# An antibody Fv on the helical face of a willow A/B barrel protein

The surface covered by the binder was mostly helical, with exposed hydrophobic side chains, a cluster of polar and charged ones, and a short stretch of strand alongside. It belonged to a stress-response A/B barrel domain-containing protein from Salix, and the binder was an antibody Fv. All structures and outcomes described here were computed, and none was confirmed by experiment.

Target sequence: MKGVVKHIVLAKFKEGVTKAEIEKLIKDYADLRNHIKQVKSFEWGTDVSIENLNQGFTHIFETTFATLEDRSAYVAHPDHVKFGTQLFPTLEKVIGIDFVPSPEP

Starting Fv: VH: EVQLVQSGAEVKKPGASVKVSCKASGYNLTVFTMHWVRQAPGQGLEWIGYILALFDDITYRRKFQGRVTMTADTSTSTVYMELSSLRSEDTAVYYCARSLSLLGIGSPFAYWGQGTLVTVSS VL: DVQVTQSPSSLSASVGDRVTITCRSSQSITKGGGLNFLSWYLHKPGKAPQLLIYEGSLRASGVPDRFSGSGSGTDFTLTISSLQPEDFATYYCQQTYSSPPTFGQGTKVEIK

Computed backbone of the complex, before any changes:
Amino acid sequence: MKGVVKHIVLAKFKEGVTKAEIEKLIKDYADLRNHIKQVKSFEWGTDVSIENLNQGFTHIFETTFATLEDRSAYVAHPDHVKFGTQLFPTLEKVIGIDFVPSPEP
Amino acid sequence: EVQLVQSGAEVKKPGASVKVSCKASGYNLTVFTMHWVRQAPGQGLEWIGYILALFDDITYRRKFQGRVTMTADTSTSTVYMELSSLRSEDTAVYYCARSLSLLGIGSPFAYWGQGTLVTVSS
Amino acid sequence: DVQVTQSPSSLSASVGDRVTITCRSSQSITKGGGLNFLSWYLHKPGKAPQLLIYEGSLRASGVPDRFSGSGSGTDFTLTISSLQPEDFATYYCQQTYSSPPTFGQGTKVEIK
Repeated sequence: MKGVVKHIVLAKFKEGVTKAEIEKLIKDYADLRNHIKQVKSFEWGTDVSIENLNQGFTHIFETTFATLEDRSAYVAHPDHVKFGTQLFPTLEKVIGIDFVPSPEP
Repeated sequence: EVQLVQSGAEVKKPGASVKVSCKASGYNLTVFTMHWVRQAPGQGLEWIGYILALFDDITYRRKFQGRVTMTADTSTSTVYMELSSLRSEDTAVYYCARSLSLLGIGSPFAYWGQGTLVTVSS
Repeated sequence: DVQVTQSPSSLSASVGDRVTITCRSSQSITKGGGLNFLSWYLHKPGKAPQLLIYEGSLRASGVPDRFSGSGSGTDFTLTISSLQPEDFATYYCQQTYSSPPTFGQGTKVEIK
């Protein structure tokens, strides 16, 4: 079963963005699954790495989908666009990576 | 509801500059990539460059490097493309086009302006 | 730069015909997992280009289902299952796999 698509966002918020603003943004991000049926799961966290390799990123977000088509529908969804329009101006930098887990040999 | 409205046709002499505007409505200009594409008479579509205002990320196709400048005015929701040192081969219809997805450097061009004819003649 | 080449350069067809246009890239524009960085546009004289298909096979919003896209790697196809009078236009493929994004030379579809 390799229908799972993982959508990963790494983020660092701008210096002036408050903890309360970040908490609201994260709540709104998590809430997208209630408005966008293609979302299979959503998780997030803050960096706990110890190797000094995080490149300054502080937050990671994972959204999963059953198919690449579902992921593309999510990206184009009006609620995702509206949320992203609020999120991205608060970010100093962002990396997005999507992948389908490779099968085990 | 997303609309891109471009400035009107221009007639220029060789060596002059032209500045084409693209006014965006129905969305936040800064969080989508805006591309510029042209079509010379009898030719196909040619990409010129993009601007992503949120990060001041501006990239030009090599052949236009040094002659093109793209800017954004977020207060008027308008992107500009200025092409200098005009030549007769710069005669074309110039289009602005917004990416499909947020940020969207690698995404397709989902919304297009109506086009601006720039004629360069002696 | 990645080049994309369309075939044919032009064609004539009747209303109701099935029309097929191909686009070939100079290198694979498919990423692992089957993601195709290939789009199709419709362009009529005096009008702005219109996005029809993206990611090789996904229809853009509002595009009739007679338009479909297929292919992967280096070879892609746009199909119009039943040509309509409003489909008389020039069609362009586009790769966005690598910068600069590049367009095919175009395929002019004329209705006889």

Residues were numbered sequentially along each chain, without an antibody numbering scheme. Each variant was made from the baseline, the best design up to that point, and compared with it.

## CDR-H2 and the light-chain contact with target S72

Heavy-chain A53S added a hydroxyl to an alanine that had no steady contact with the target. This CDR-H2 mutation was predicted to leave binding about as it was. The serine did not engage the target either, which probably explained the indifference, and the alanine was kept.

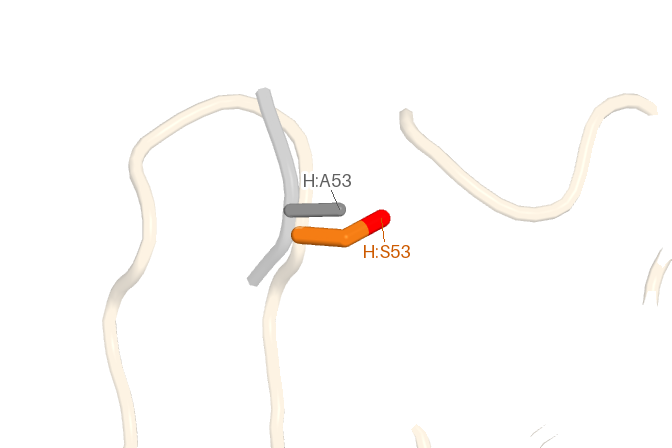
Heavy-chain A53S, with the old side chain gray and the new one orange; target residues, blue in close-ups, were too distant to be drawn. Here and below, any dashes link polar atoms that lie close in one sampled model; a bond that most other predictions lack is treated as absent in the text.

Light-chain E55Y replaced a CDR-L2 glutamate that formed a hydrogen bond with target S72. The variant's affinity was estimated to be far lower than that of the baseline. The Fv could no longer be placed on the target with confidence, so no new contacts could be read. A bulky, neutral ring was plausibly a poor substitute for a carboxylate accepting a hydrogen bond.

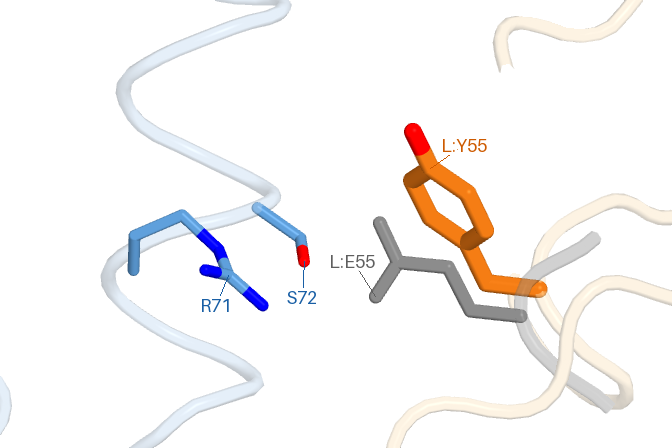
Light-chain E55Y beside target R71 and S72.

Light-chain E55R reversed the charge of the same partner of target S72. After this mutation, predicted affinity was much lower. No reliable pose emerged, although repulsion from the neighbouring target R71 was a reasonable inference. The baseline retained its glutamate.

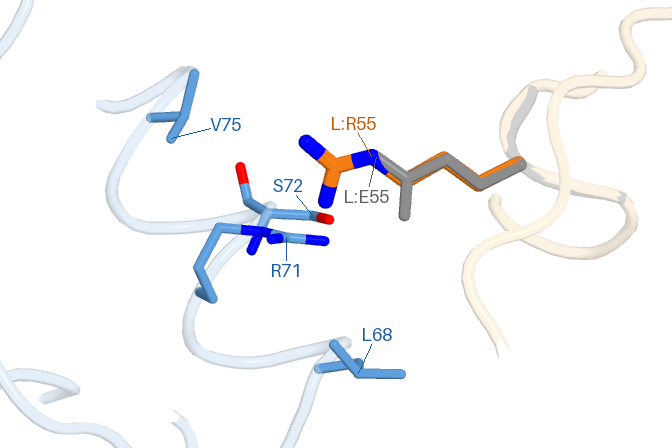
Light-chain E55R, laid onto the earlier design's pose, with target L68, R71, S72 and V75.

## CDR-L1 and the heavy-chain loops near target F88

One variant exchanged two leucines for glutamines. Heavy-chain L54Q altered a CDR-H2 residue that rested against target F88, and light-chain L35Q altered a CDR-L1 residue that only grazed target L68 and R71. When the binder took on both, the computed result was an improvement in binding, and this variant became the baseline.

Light-chain Q35 formed a hydrogen bond with target R71, while heavy-chain Q54 lay in loose contact with target K14, F88, P89 and L91. An amide can accept a hydrogen bond from arginine, as leucine cannot, which offered a likely reason for the gain. Because the mutations arrived together, neither could be given the credit alone.

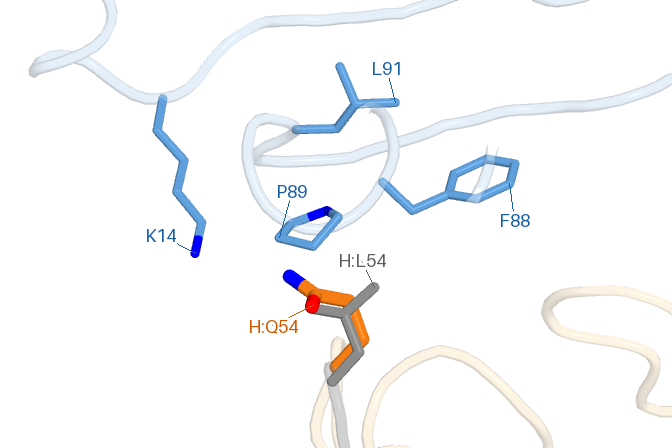
Heavy-chain L54Q among target K14, F88, P89 and L91.

Light-chain K31R exchanged one positive residue for another at a CDR-L1 position with no persistent target contact. Introduced into the baseline, it produced a large loss in predicted binding and was dropped. The arginine made no steady contact either, so the contacts did not explain the result.

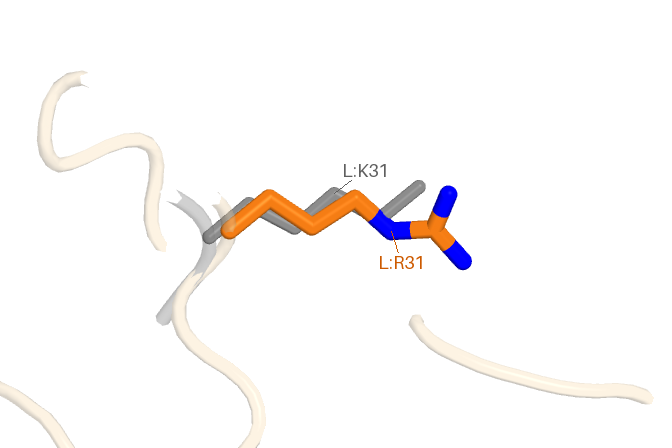
Light-chain K31R, with no target residue near enough to be drawn.

Heavy-chain V31W enlarged a CDR-H1 valine that sat against target T85 and P89. It was paired with heavy-chain Q54L, which restored leucine where glutamine had brushed target K14, F88, P89 and L91. The two mutations were predicted to weaken binding greatly, and neither was kept. The complex had no dependable pose. Tryptophan may have been too large for the space against the helix, but its effect could not be separated from that of the reversion.

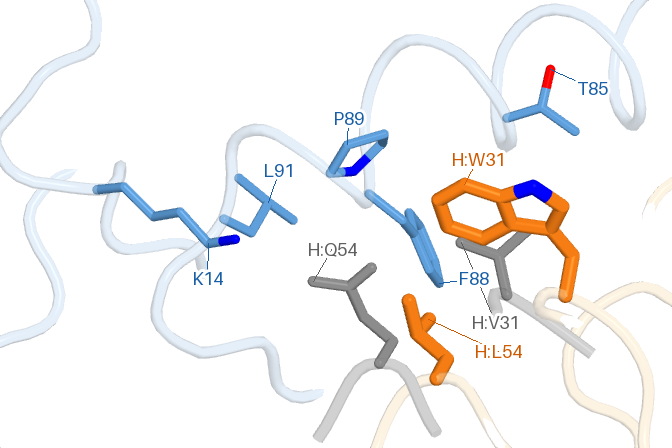
Heavy-chain V31W and Q54L with target K14, T85, F88, P89 and L91.

Light-chain Q35Y put an aromatic ring in place of the amide bonded to target R71. This variant's estimated affinity fell far below the baseline's. Its placement on the target was uncertain. Tyrosine can form hydrogen bonds, but its hydroxyl sits at the end of a rigid ring and probably could not reproduce the geometry of the glutamine, which stayed.

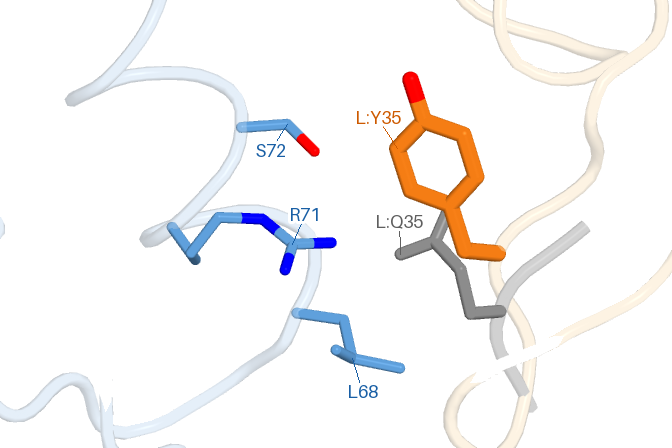
Light-chain Q35Y near target L68, R71 and S72.

Heavy-chain A53S, still at a position without steady contact, was then combined with light-chain Q35L, which removed the amide bonded to target R71. After these mutations, modelled affinity was much lower, and the baseline stood. The serine again found no partner, the leucine merely skimmed target L68 and R71, and a baseline salt bridge between light-chain E55 and target R71 disappeared. Since heavy-chain A53S alone had been neutral in the starting design, loss of the glutamine was the likelier cause.

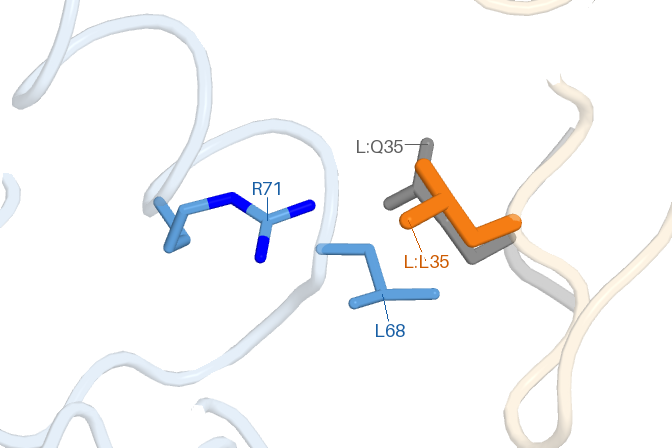
Light-chain Q35L beside target L68 and R71.

Light-chain G33V gave a side chain to a CDR-L1 glycine that had scarcely reached target L68 and V100. With the valine in place, the predicted result was improved binding, and the mutation was carried into the baseline. Light-chain V33 packed against target V100, suggesting that a small hydrophobic group covered nonpolar surface that glycine had left open. The salt bridge from light-chain E55 to target R71 was lost here too, so it appeared to be dispensable.

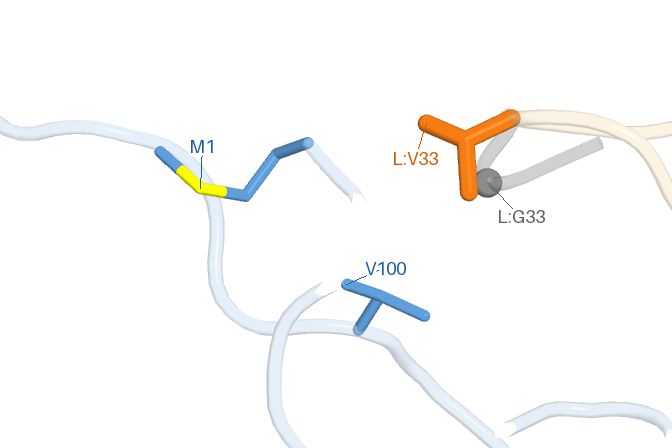
Light-chain G33V with target M1 and V100.

## CDR-H3 and the region around CDR-L2

Heavy-chain L103I shifted the branch point of a CDR-H3 leucine lying against target F88, while light-chain E55F replaced the hydrogen-bond partner of target S72. Introduced into the baseline, the pair produced a large computed loss in binding and was set aside.

The isoleucine still met target F88, and the phenylalanine lay against target S72 without the hydrogen bond. Elsewhere, heavy-chain F32 and L100 gained packing against target T85 and A76, respectively, and heavy-chain L102 lost its contact with target V81. The added packing evidently did not compensate. The earlier substitutions of light-chain E55 cast suspicion on the missing glutamate, though the isoleucine could have contributed.

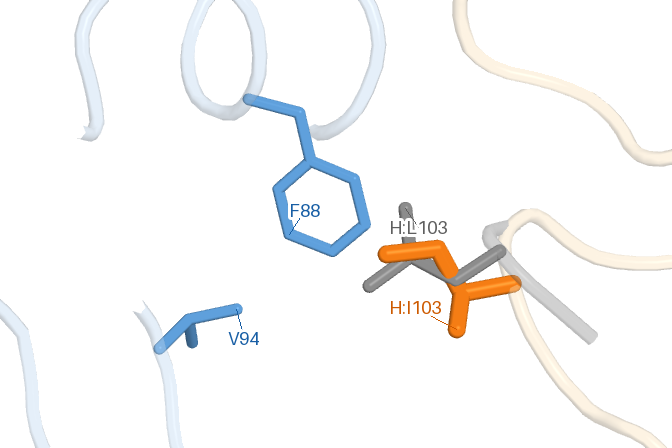
Heavy-chain L103I with target F88 and V94.

Heavy-chain S101V made a hydrophobic residue of a CDR-H3 serine in marginal contact with target V75. The mutation was predicted to leave binding essentially unchanged and was not adopted. The valine did pack against target V75, but any benefit was perhaps too small to register or was offset by the cost of fitting a branched residue into the loop.

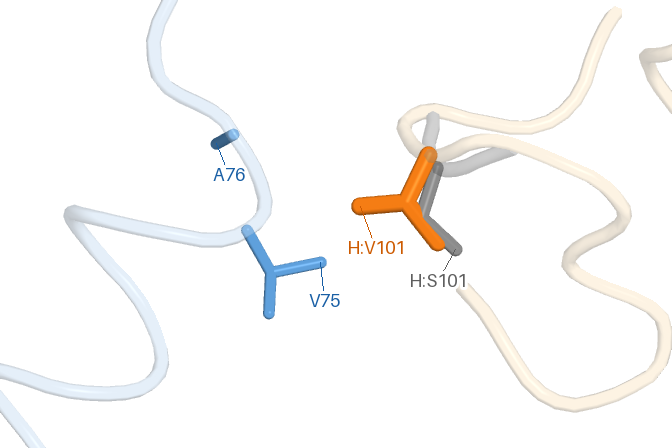
Heavy-chain S101V beside target V75 and A76.

Light-chain Y54R changed a framework tyrosine that lightly touched target A76, and light-chain E55D shortened the adjacent acid bonded to target S72. The variant's affinity was estimated to be far below that of the baseline, which was retained. No trustworthy pose was obtained. Aspartate may have fallen short of the serine, or the new arginine may have been unfavorable near target R71; the paired change could not distinguish these possibilities.

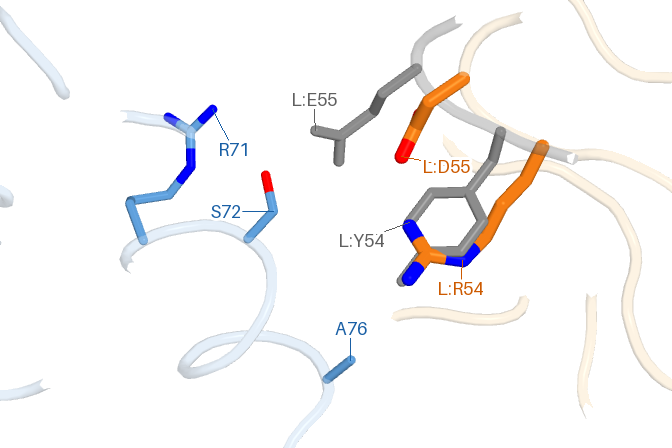
Light-chain Y54R and E55D with target R71, S72 and A76.

Heavy-chain F55L reduced a CDR-H2 phenylalanine that leaned on target V94 in the strand, and heavy-chain L103N put a polar residue in place of the leucine against target F88. After both mutations, predicted affinity was sharply lower, and neither was carried forward. Heavy-chain L55 had no steady contact, whereas heavy-chain N103 remained against target F88. Heavy-chain Q54 also settled against that ring, and heavy-chain L102 again lost target V81. Poorer hydrophobic coverage was a likely explanation, with each mutation's share unknown.

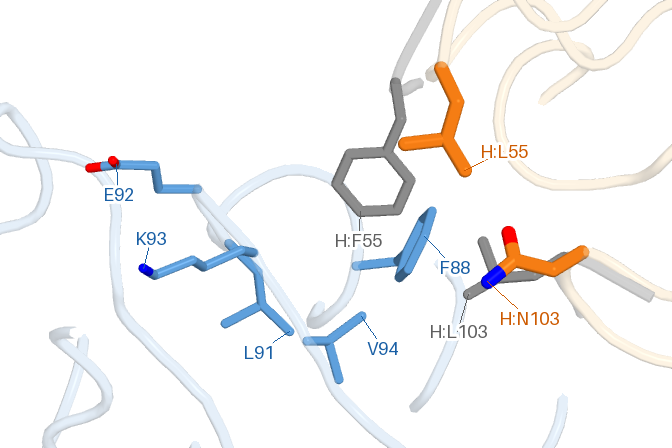
Heavy-chain F55L and L103N with target F88, L91, E92, K93 and V94.

Light-chain Y54N, made alone, removed the framework ring that just reached target A76. With asparagine there, the expected result was no appreciable change in binding, so the tyrosine stayed. The asparagine made no lasting contact, and light-chain E55 regained its salt bridge with target R71. Either the ring and the bridge both mattered little, or their effects cancelled.

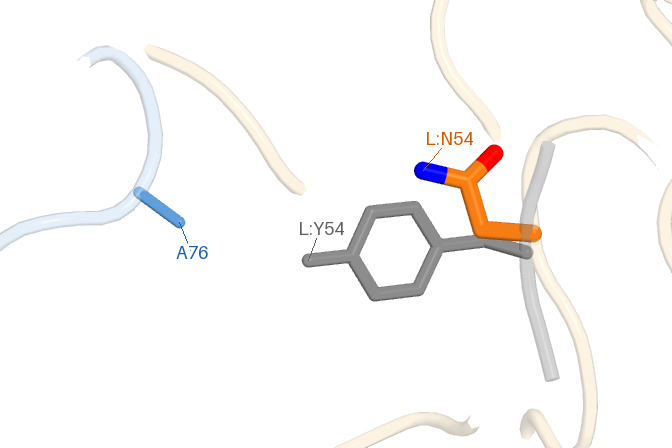
Light-chain Y54N near target A76.

## CDR-H1 and the light-chain contact with target R71

Heavy-chain V31I lengthened a valine that in this baseline nestled against target T85, F88 and P89. It came with light-chain Q35Y, which again replaced the amide bonded to target R71. Together they produced a large loss in predicted binding and were discarded. The pose was too uncertain to interpret. The tyrosine alone had caused a large loss in an earlier baseline, so little could be concluded about the isoleucine.

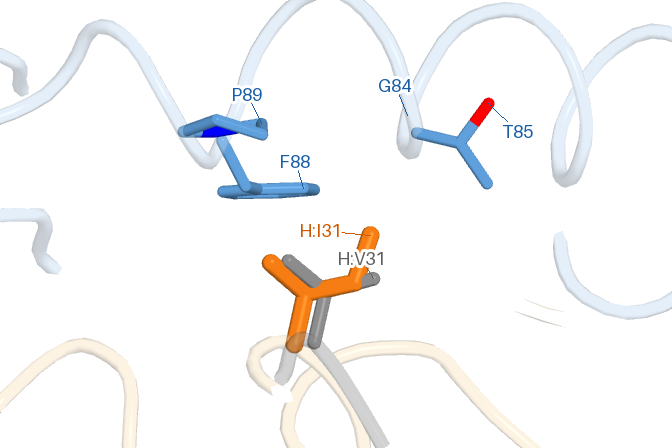
Heavy-chain V31I with target G84, T85, F88 and P89.

Light-chain Q35D placed a negative charge where the neutral amide had bonded to target R71. This CDR-L1 mutation was predicted to weaken binding severely, and the glutamine was kept. The loss came even though aspartate formed a salt bridge with target R71. Taken with the leucine and tyrosine variants, this suggested that the site favored glutamine's particular combination of reach and polarity. Aspartate is shorter, and removing water from its charge may have cost more than the ion pair returned.

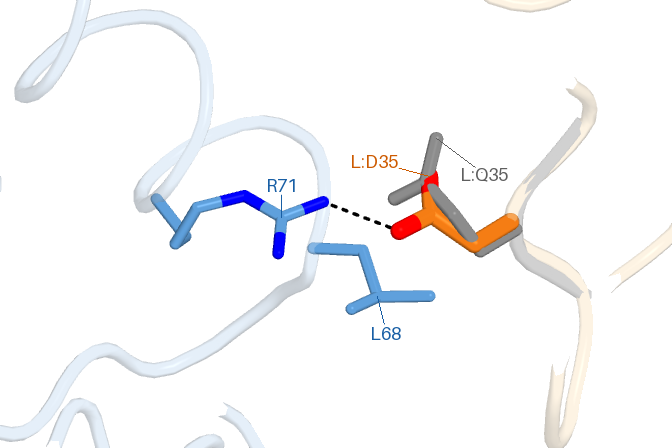
Light-chain Q35D beside target L68 and R71.

## The interface as a whole

The best design carried heavy-chain L54Q with light-chain G33V and L35Q. It was predicted to bind far better than the starting Fv, and its interface was modelled with moderate confidence.

Final Fv: VH: EVQLVQSGAEVKKPGASVKVSCKASGYNLTVFTMHWVRQAPGQGLEWIGYILAQFDDITYRRKFQGRVTMTADTSTSTVYMELSSLRSEDTAVYYCARSLSLLGIGSPFAYWGQGTLVTVSS VL: DVQVTQSPSSLSASVGDRVTITCRSSQSITKGVGQNFLSWYLHKPGKAPQLLIYEGSLRASGVPDRFSGSGSGTDFTLTISSLQPEDFATYYCQQTYSSPPTFGQGTKVEIK

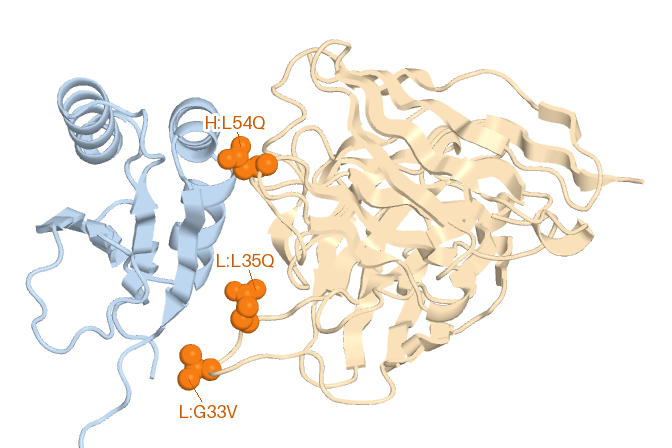
The whole final complex, with the target pale blue, the binder pale orange and the side chains that differed from the start as orange spheres.

The predictions favored a largely hydrophobic heavy-chain surface around target F88. Heavy-chain V31 covered target T85, F88 and P89; heavy-chain L102 met target V81, G84 and F88; and heavy-chain L103 and F55 rested on target F88 and V94, respectively. Among these, heavy-chain Q54 formed a hydrogen bond with the backbone of target F88 in the final model. Variants with a larger residue at heavy-chain 31, or with a smaller one at 55 and a polar one at 103, fared poorly, although none of those changes was tested alone.

On the light chain, the predictions favored glutamine at 35 for target R71, glutamate at 55 for target S72, and a small hydrophobic residue, valine, at 33 for target V100, while light-chain L58 remained against target E69. They argued against aromatic or positive residues at light-chain 55, against tyrosine, aspartate and probably leucine at light-chain 35, and, for no evident reason, against arginine at light-chain 31. An added contact or salt bridge did not by itself improve predicted binding; the favored design combined hydrophobic packing with polar side chains that appeared to suit their partners in both length and charge.